The starting design was a 126-residue nanobody, modelled with all three of its binding loops against an AlpA family transcriptional regulator from Pelomonas saccharophila.

The target sequence was: MARLLRIESVLAQTGQARTTHYECVAAGTMTSPIKIGPRASAWPDDEVDAIVKARIGGATDDDLRRLVTRLHAERKALAAQREASHAA

The starting nanobody was: QVQLVESGGGLVQAGDSLRLSCAASGRTFSDYSMGWFRQALGKEREFVAVILWIDDFTYYTDSVKGRFTISRDNAKNTVYLQMNSLKPEDTAVYYCARGDEFGLIRPDGLQPDVYWGQGTQVTVSS

Predicted starting complex, target first:
């Protein structure tokens, strides 16, 4: 099961400044955060890890946008599974 | 169900300013990122600006940086686009958009599932 990382932990893993991280979120080269409380957000650690590994492997921004699209689709699949379980 | 209603479009002259509004109905407004896209006649819809739900962080396409400002009023469930120093190249139908609960409006035109408004025409004459 994935862990949820707060921004400080995410930045430690990406090596990016806070502003750069949010620019990546807005530009689609980092996944969007999950709301975990009032004014609190986090990122799944497996998503952050996947993006860091892609950058190490020389991924372009277009490669990263495709990866982020896939990661967001996986979130939708998790939400659909939860709703199906509640309906049972 | 989410409905987005744009307003504030019109005919203006180059150098003028215009403020667009987008009123959102339905689900909690403040939980979502909001954005503006535009589509000129005969062109693909393109990203203009987004305001993230987190910290109201803003991001703009290069051609509007310094001229356009996106903002939101969570009490009124409204997002705004202040457009200054308008150019004829800004002529387009402007669409308000809301990201889904798992995605964000992306600047490259590859978009998550989003809700769209019907659009408002902005025409900038030289």
């Amino acid at each position: 099961m994935a862990r949820l990382l707060r921004i400080e932990s995410v930045l430690a893993q990406t090596g990016q400044a806070r502003t750069t991280h949010y620019e990546c979120v807005a530009a689609g080269t980092m996944t969007s955060p999950i709301k975990i409380g009032p004014r609190a957000s986090a990122w799944p650690d497996d998503e952050v890890d996947a993006i860091v590994k892609a950058r190490i492997g020389g991924a372009t921004d277009d490669d990263l946008r495709r990866l982020v699209t896939r990661l967001h689709a996986e979130r939708k699949a998790l939400a659909a599974q939860r709703e199906a379980s509640h309906a049972a | 169900q989410v409905q987005l209603v744009e307003s504030g479009g019109g005919l203006v002259q180059a150098g003028d300013s215009l403020r667009l509004s987008c009123a959102a109905s339905g689900r909690t407004f403040s939980d979502y990122s909001m954005g503006w896209f535009r589509q000129a006649l005969g062109k693909e819809r393109e990203f203009v600006a987004v305001i993230l739900w987190i910290d109201d962080f803003t991001y703009y396409t290069d051609s509007v940086k310094g001229r356009f400002t996106i903002s939101r009023d969570n009490a009124k469930n409204t997002v705004y686009l202040q457009m200054n120093s308008l150019k004829p190249e800004d002529t387009a139908v402007y669409y308000c958009a809301r990201g889904d609960e798992f995605g964000l409006i992306r600047p490259d035109g590859l978009q998550p599932d989003v809700y769209w408004g019907q659009g408002t025409q902005v025409t900038v004459s030289s």

Residues are numbered sequentially along each chain, without an antibody numbering scheme. The nanobody's CDR2 laid hydrophobic side chains over target Tyr22, Ala26 and Pro33, while CDR3 reached from target Val25 across to the helix carrying Lys76. Around these contacts, binder aspartates formed salt bridges with target Arg18, Lys35, Arg65 and Lys76. Every structure and every gain or loss in binding here was computed, and none was checked by experiment.

The first design changed binder Asp31 to Leu and Trp53 to Met. Asp31, in CDR1, had formed a salt bridge with target Lys35, and Trp53, in CDR2, had rested against target Pro33, Lys35 and Ser41. The pair was predicted to weaken binding. No reliable placement emerged, but losing both a charge partner and an aromatic neighbour of Lys35 may have been costly.

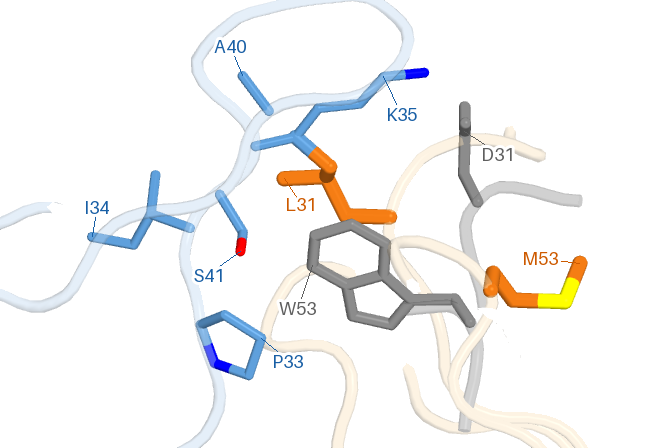
Binder Asp31 to Leu and Trp53 to Met are shown near target Pro33, Lys35 and Ser41, with old side chains gray, new ones orange and target residues blue. The close-ups each come from a single predicted structure, whose polar contacts are dashed; the text goes by what most predictions agree on, which may be fewer bonds.

The starting sequence thus remained the working design, the best so far and the base for further mutations. Next came Ile54 to Tyr in CDR2 and Gly103 to Asn in CDR3. Ile54 had contacted target Tyr22 and Pro33, while Gly103 grazed target Ser32. Predicted affinity fell, and the new contacts were uncertain. Burying a hydroxyl, or losing glycine's backbone freedom, could have been responsible.

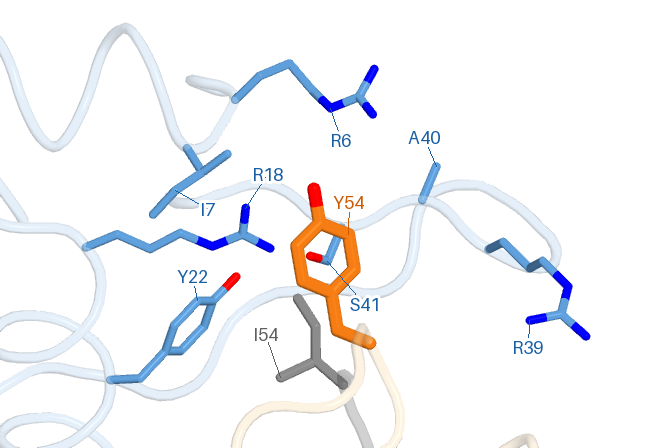
Binder Ile54 to Tyr is shown with target Arg18, Tyr22 and Ser41.

Another design combined Tyr59 to Lys with Pro107 to Arg. Both original residues had leaned on target Ala27, and Tyr59 on Ala26 as well. These mutations were predicted to destabilize the complex and were dropped. The binder's position was unresolved, though two alanines would seem to offer little to long, positively charged side chains.

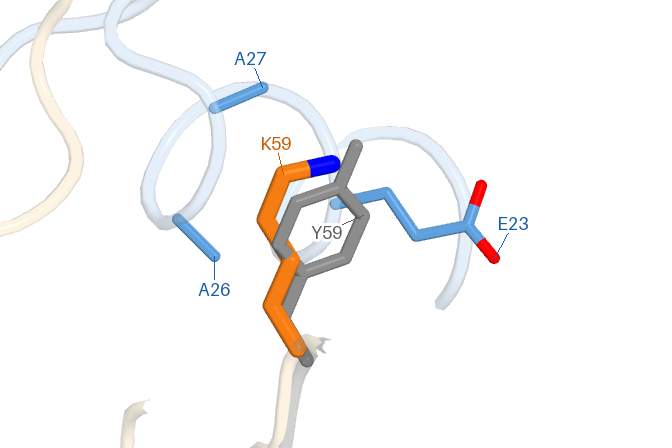
Binder Tyr59 to Lys is overlaid on the earlier pose beside target Glu23, Ala26 and Ala27.

Within CDR3, Phe102 to Asp was paired with Arg106 to Asn. The phenylalanine had lain along target Arg75, Lys76 and Ala79, and the arginine had brushed target Ala26, Gly28 and Thr69. The prediction was weaker binding, with no dependable structure. Aspartate might seem suited to basic neighbours, but it probably could not replace a ring lying against their hydrocarbon stems.

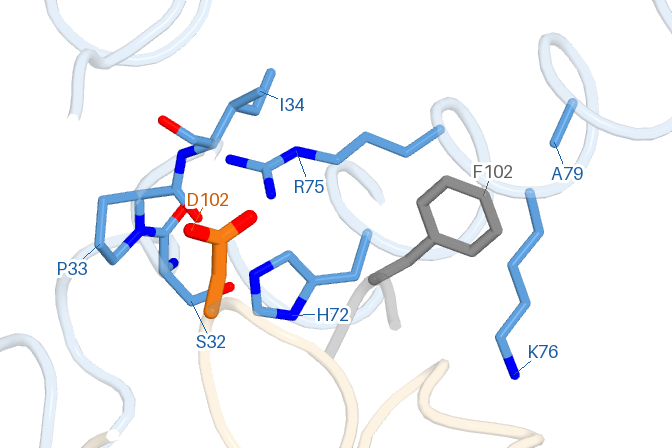
Binder Phe102 to Asp is superimposed on the earlier pose near target His72, Arg75, Lys76 and Ala79.

Tyr59 to Gly and Arg106 to His then altered the binder's cover over target Ala26 and Ala27 and its light contacts around target Gly28. This design was predicted to weaken binding and was set aside. Its geometry remained unclear, although removing the whole side chain at 59 plausibly cost some packing.

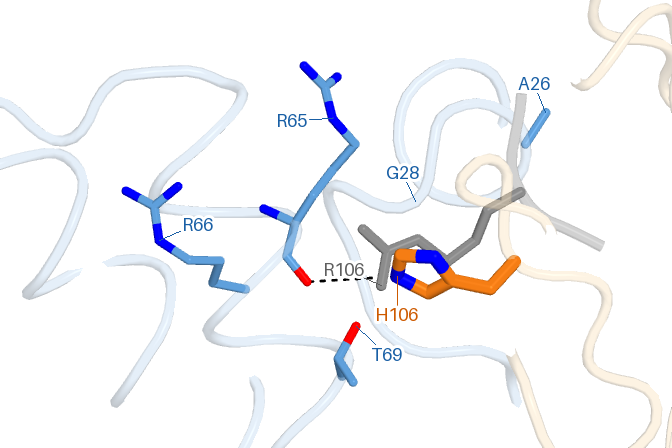
Binder Arg106 to His appears with target Ala26, Gly28 and Thr69.

The next design carried Gly103 to Leu and Asp113 to Thr. Gly103 had sat just within reach of target Ser32, and Asp113 had paired with target Lys76. Predicted affinity dropped, and the model settled on no clear arrangement. Crowding in the loop and loss of the charge pair were both possible causes.

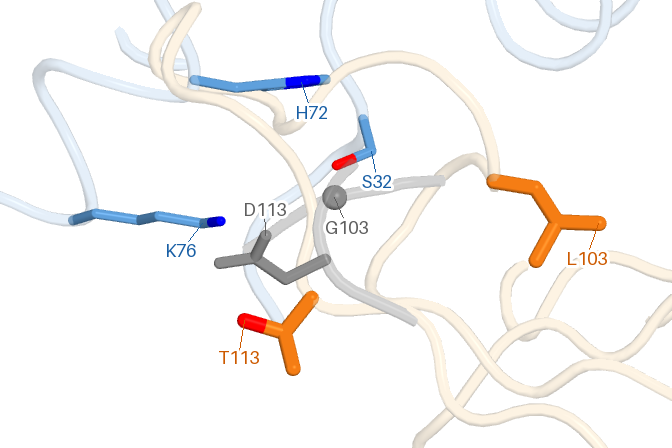
Binder Gly103 to Leu and Asp113 to Thr are laid onto the earlier pose by target Ser32, His72 and Lys76.

Pro107 to Tyr was made alone, replacing the CDR3 residue that rested on target Ala27. Predicted affinity was essentially unchanged, so the working design kept its proline. The tyrosine only skimmed target Arg65, suggesting that proline was dispensable but that a large ring found little to hold.

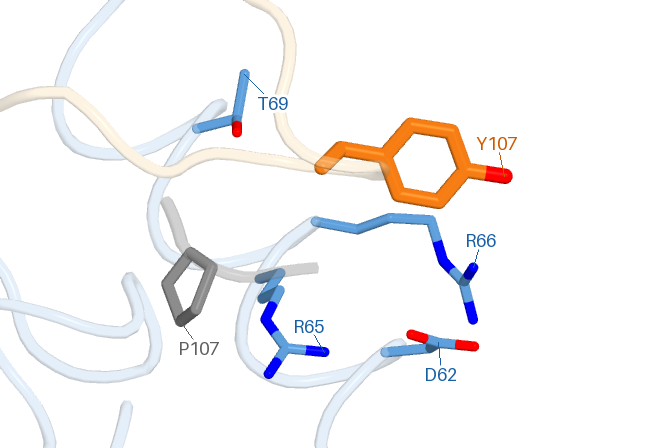
Binder Pro107 to Tyr is shown near target Arg65 and Thr69, with the old binder laid onto the new pose.

Asp100 to Trp came together with Pro107 to Phe, replacing a salt bridge to target Lys76 and the contact with target Ala27. The combination was predicted to destabilize the complex, and neither ring could be located with confidence. Since the similar tyrosine had been tolerated at 107, suspicion fell more on position 100, although that mutation was not isolated.

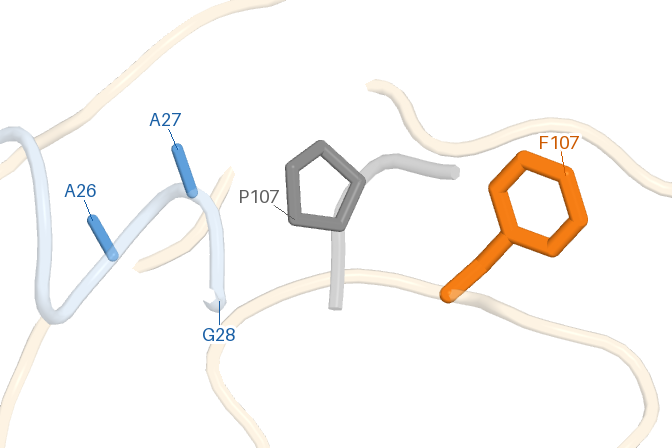
Binder Pro107 to Phe is overlaid on the earlier pose beside target Ala26, Ala27 and Gly28.

Phe57 to Leu was then combined with Asp113 to Thr. In CDR2, Phe57 had spanned target Thr19, Tyr22 and Glu23, while Asp113 had been a partner of target Lys76. Predicted binding weakened. Without a trustworthy structure, poorer coverage of the helix could not be distinguished from the missing negative charge.

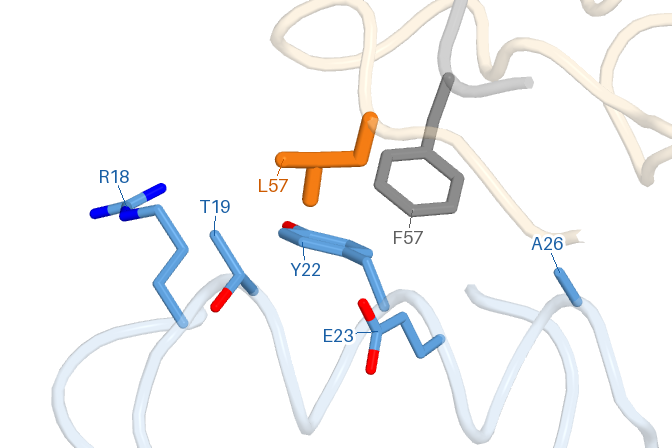
Binder Phe57 to Leu is drawn with target Thr19, Tyr22 and Glu23.

Two binder leucines changed next, Leu52 to Phe and Leu104 to Tyr. They had touched target Ala26 and Val25, respectively. Predicted affinity fell, leaving the starting sequence in place. The new contacts could not be established, but rigid rings may have fitted poorly against this part of the helix.

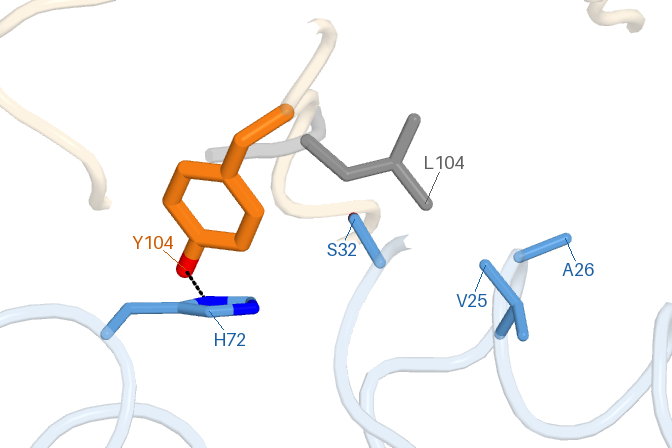
Binder Leu104 to Tyr is shown among target Val25, Ala26, Ser32 and His72.

A further CDR3 design joined Pro107 to Arg with Gln111 to Asn. Pro107 had met target Ala27, whereas Gln111 had no lasting contact. The pair was predicted to weaken binding and gave no well-defined complex. One possibility was that the added positive charge was unwelcome near target Arg65.

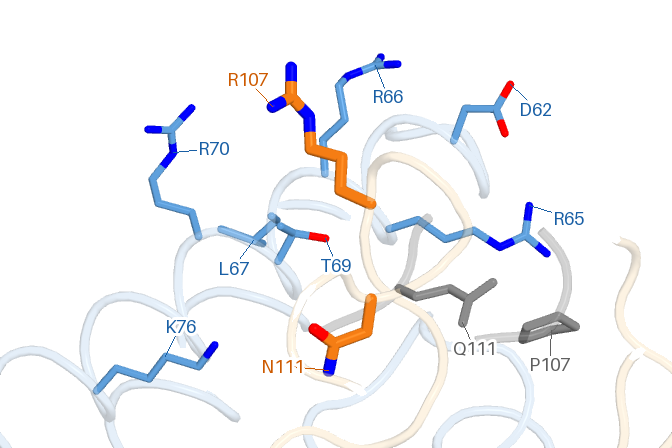
Binder Pro107 to Arg and Gln111 to Asn are placed on the earlier pose with target Arg65, Arg66, Thr69 and Lys76.

Ile54 to Phe was tried with Arg106 to Tyr. Ile54 had sat against target Tyr22 and Pro33, and Arg106 had made only glancing contacts with target Ala26, Gly28 and Thr69. Predicted affinity rose, and this became the working design. Phe54 kept both old partners and added target Val25 and Trp43, while Tyr106 just reached target Thr69. Elsewhere, binder Trp53 gained a hydrogen bond to target Ser32 and binder Asp55 settled against Tyr22, though binder Leu104 lost Val25. Fuller occupation of a hydrophobic patch by Phe54 was a likely explanation, but removing a positive charge at 106 could also have helped.

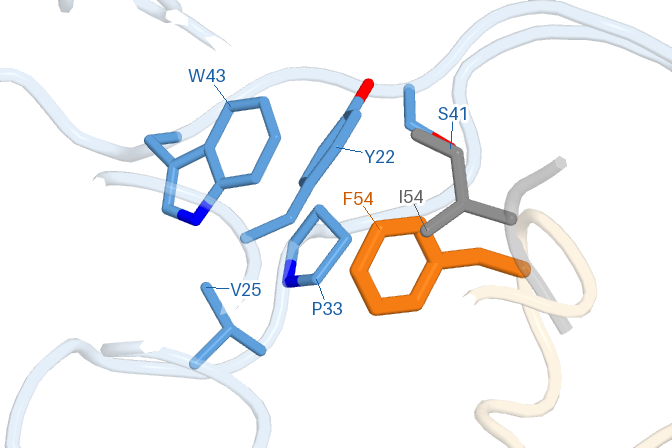
Binder Ile54 to Phe is shown with target Tyr22, Val25, Pro33 and Trp43.

On that background, Leu52 to Ile changed only the shape of the side chain facing target Ala26. The mutation was predicted to destabilize the complex and was discarded. No reliable contacts were available to explain this. Isoleucine branches closer to the backbone than leucine, which may have suited the site poorly.

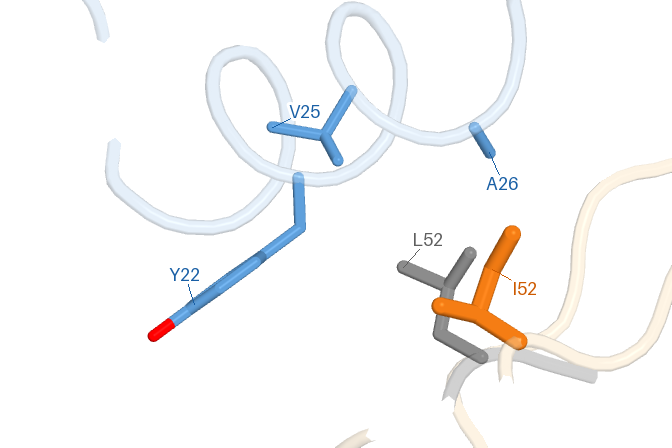
Binder Leu52 to Ile appears beside target Tyr22, Val25 and Ala26.

The following design made Ser30 to Asp in CDR1 and Trp53 to Phe in CDR2. Ser30 had lacked a consistent partner, while Trp53 had hydrogen-bonded to target Ser32 and lain against target Pro33 and Lys35. Together they were predicted to strengthen binding, and both were kept. Phe53 preserved the packing without the hydrogen bond, Asp30 lightly touched Lys35, and binder Leu104 regained target Val25. A smaller ring apparently sufficed, and extra negative charge near the lysine may have contributed.

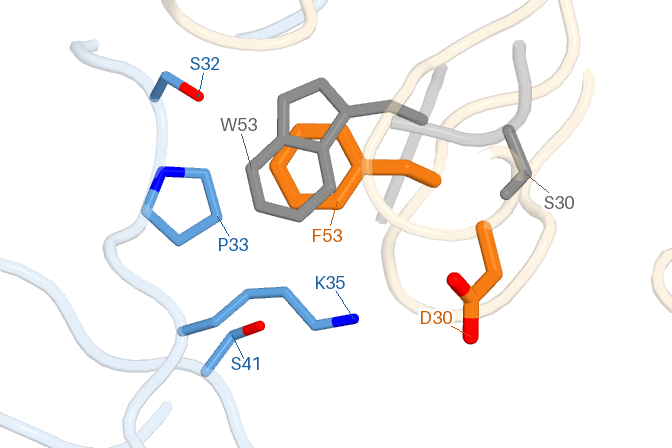
Binder Ser30 to Asp and Trp53 to Phe are drawn near target Ser32, Pro33 and Lys35.

Leu52 to Met and Pro107 to Val both concerned target Ala26, which Leu52 pressed against and Pro107 by now only brushed. The pair was predicted to stabilize the complex and entered the working design. Both new side chains contacted Ala26, and Val107 also formed a backbone-to-backbone hydrogen bond with it, while binder Phe57 lost touch with target Glu23. Proline has no amide hydrogen to donate and restricts the backbone, so replacing it may have allowed that bond. Flexible, unbranched methionine may also have fitted where isoleucine and phenylalanine had not.

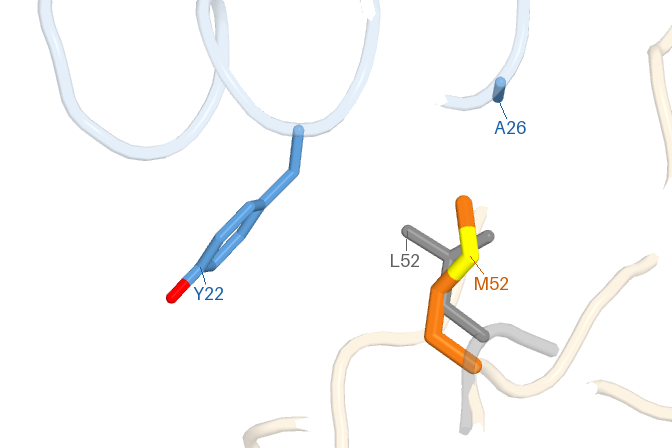
Binder Leu52 to Met is shown beside target Tyr22 and Ala26.

Then came Asp55 to Ser with Phe57 to Leu. Asp55 had formed a salt bridge with target Arg18, and had both hydrogen-bonded to and rested against target Tyr22. Phe57 had covered target Thr19 and Tyr22. Predicted affinity fell sharply, and neither mutation was retained. Ser55 made no persistent contact, and Leu57 held only Tyr22. Binder Phe54 also lost target Trp43 and binder Leu104 lost target Val25, although binder Tyr106 picked up target Ala27. Trimming these two side chains seemed to loosen the neighbouring hydrophobic contacts too.

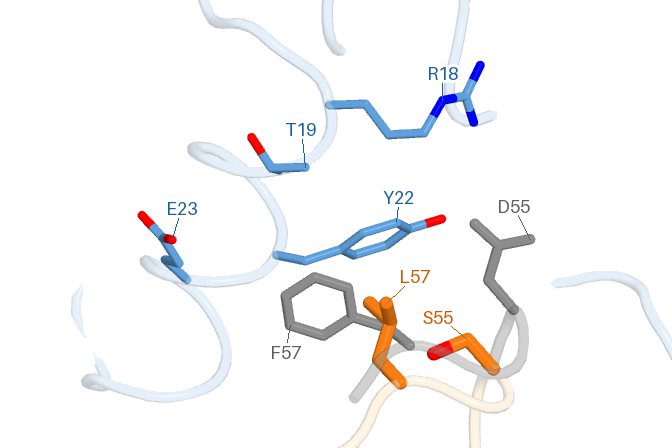
Binder Asp55 to Ser and Phe57 to Leu appear with target Arg18, Thr19, Tyr22 and Glu23.

Asp55 to Asn and Glu101 to Gln exchanged two binder acids for their amides. Asp55 had paired with target Arg18, and Glu101, in CDR3, by this stage paired with target Lys76. The design was predicted to weaken binding greatly and was not carried forward. Asn55 still packed and hydrogen-bonded with target Tyr22, and Gln101 did likewise with Lys76, but both salt bridges were gone. Because the shapes had hardly changed, this pointed to charge, without showing which bridge mattered more.

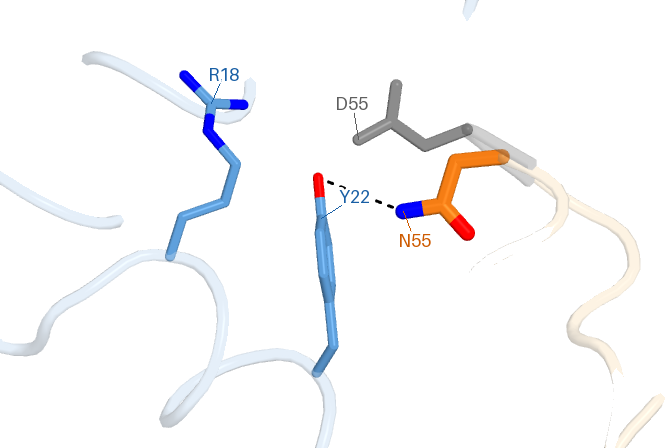
Binder Asp55 to Asn is shown with target Arg18 and Tyr22.

Tyr59 to Leu was a single mutation in CDR2, where the tyrosine now lay against target Glu23. Predicted affinity rose, and the working design took the leucine. Leu59 touched the same residue, so the contacts did not explain the gain. A compact hydrophobic side chain may simply have fitted more easily, consistent with the poorer designs that had carried lysine or glycine there.

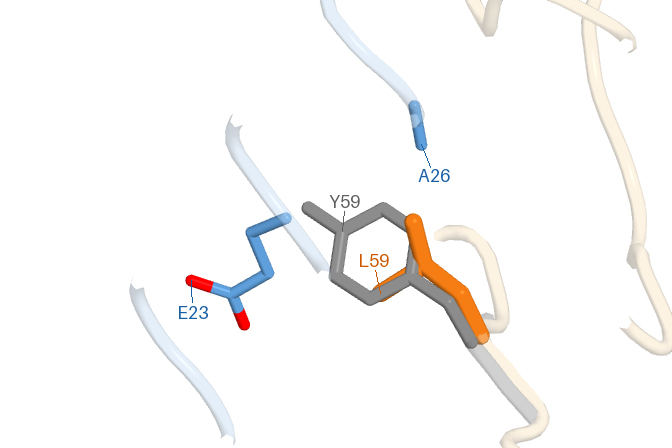
Binder Tyr59 to Leu is drawn beside target Glu23 and Ala26.

Tyr106 to Gly was a single mutation in CDR3, where the ring had come to rest on target Gly28. It was predicted to destabilize the complex markedly, so tyrosine stayed. Gly106 made only a faint contact with target Ala26. A target glycine leaves its backbone open to a flat ring, and losing that cover, perhaps along with some loop rigidity, probably accounted for the drop.

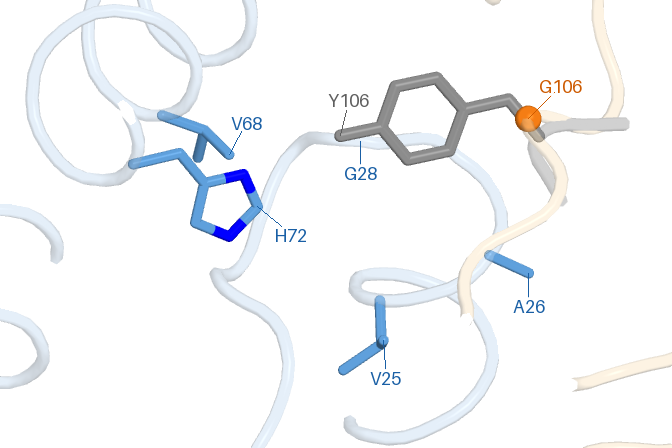
Binder Tyr106 to Gly is shown near target Val25, Ala26 and Gly28.

The best design overall carried Ser30 to Asp, Leu52 to Met, Trp53 to Phe, Ile54 to Phe, Tyr59 to Leu, Arg106 to Tyr and Pro107 to Val. Its predicted binding was far stronger than that of the start, and its interface was modelled with confidence.

Its sequence was: QVQLVESGGGLVQAGDSLRLSCAASGRTFDDYSMGWFRQALGKEREFVAVIMFFDDFTLYTDSVKGRFTISRDNAKNTVYLQMNSLKPEDTAVYYCARGDEFGLIYVDGLQPDVYWGQGTQVTVSS

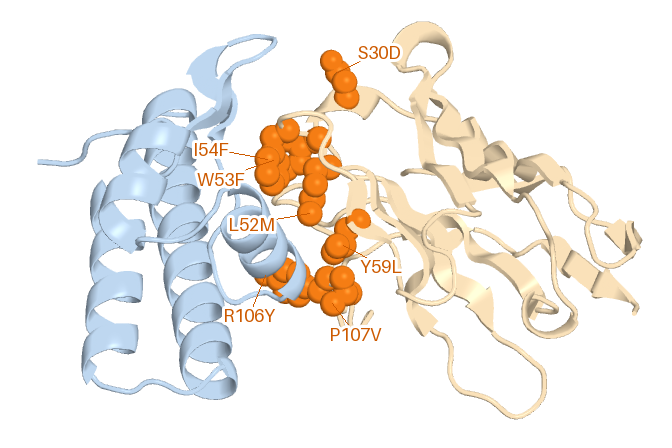
The whole final complex is shown with the target pale blue, the binder pale orange and the side chains that differ from the start as orange spheres.

Against this target, the predictions favored a hydrophobic centre bordered by acidic residues. In the centre, binder Phe53 covered target Pro33 and Lys35, Phe54 sat among target Tyr22, Val25, Pro33 and Trp43, and Phe57 lay on target Thr19 and Tyr22. Beside those rings, nonaromatic side chains were preferred, with binder Met52 and Val107 on target Ala26, Leu59 on target Glu23, and Leu104 on target Val25 and Ser32. CDR3 added Tyr106 over target Gly28 and Phe102 against target His72 and Lys76, along with backbone hydrogen bonds to Ala26 and Ser32.

At the border, the favored salt bridges ran from binder Asp55 to target Arg18, Glu101 to target Lys76, and Asp31 to target Lys35, which also shared a backbone hydrogen bond with binder Asp30. The largest predicted losses came from neutralizing binder positions 55 and 101 together, shrinking 55 and 57 together, and removing the ring at 106. The predictions also argued against isoleucine at 52 and, less firmly because those mutations came in pairs, against positive charge at 59 or 107 and against replacing Gly103.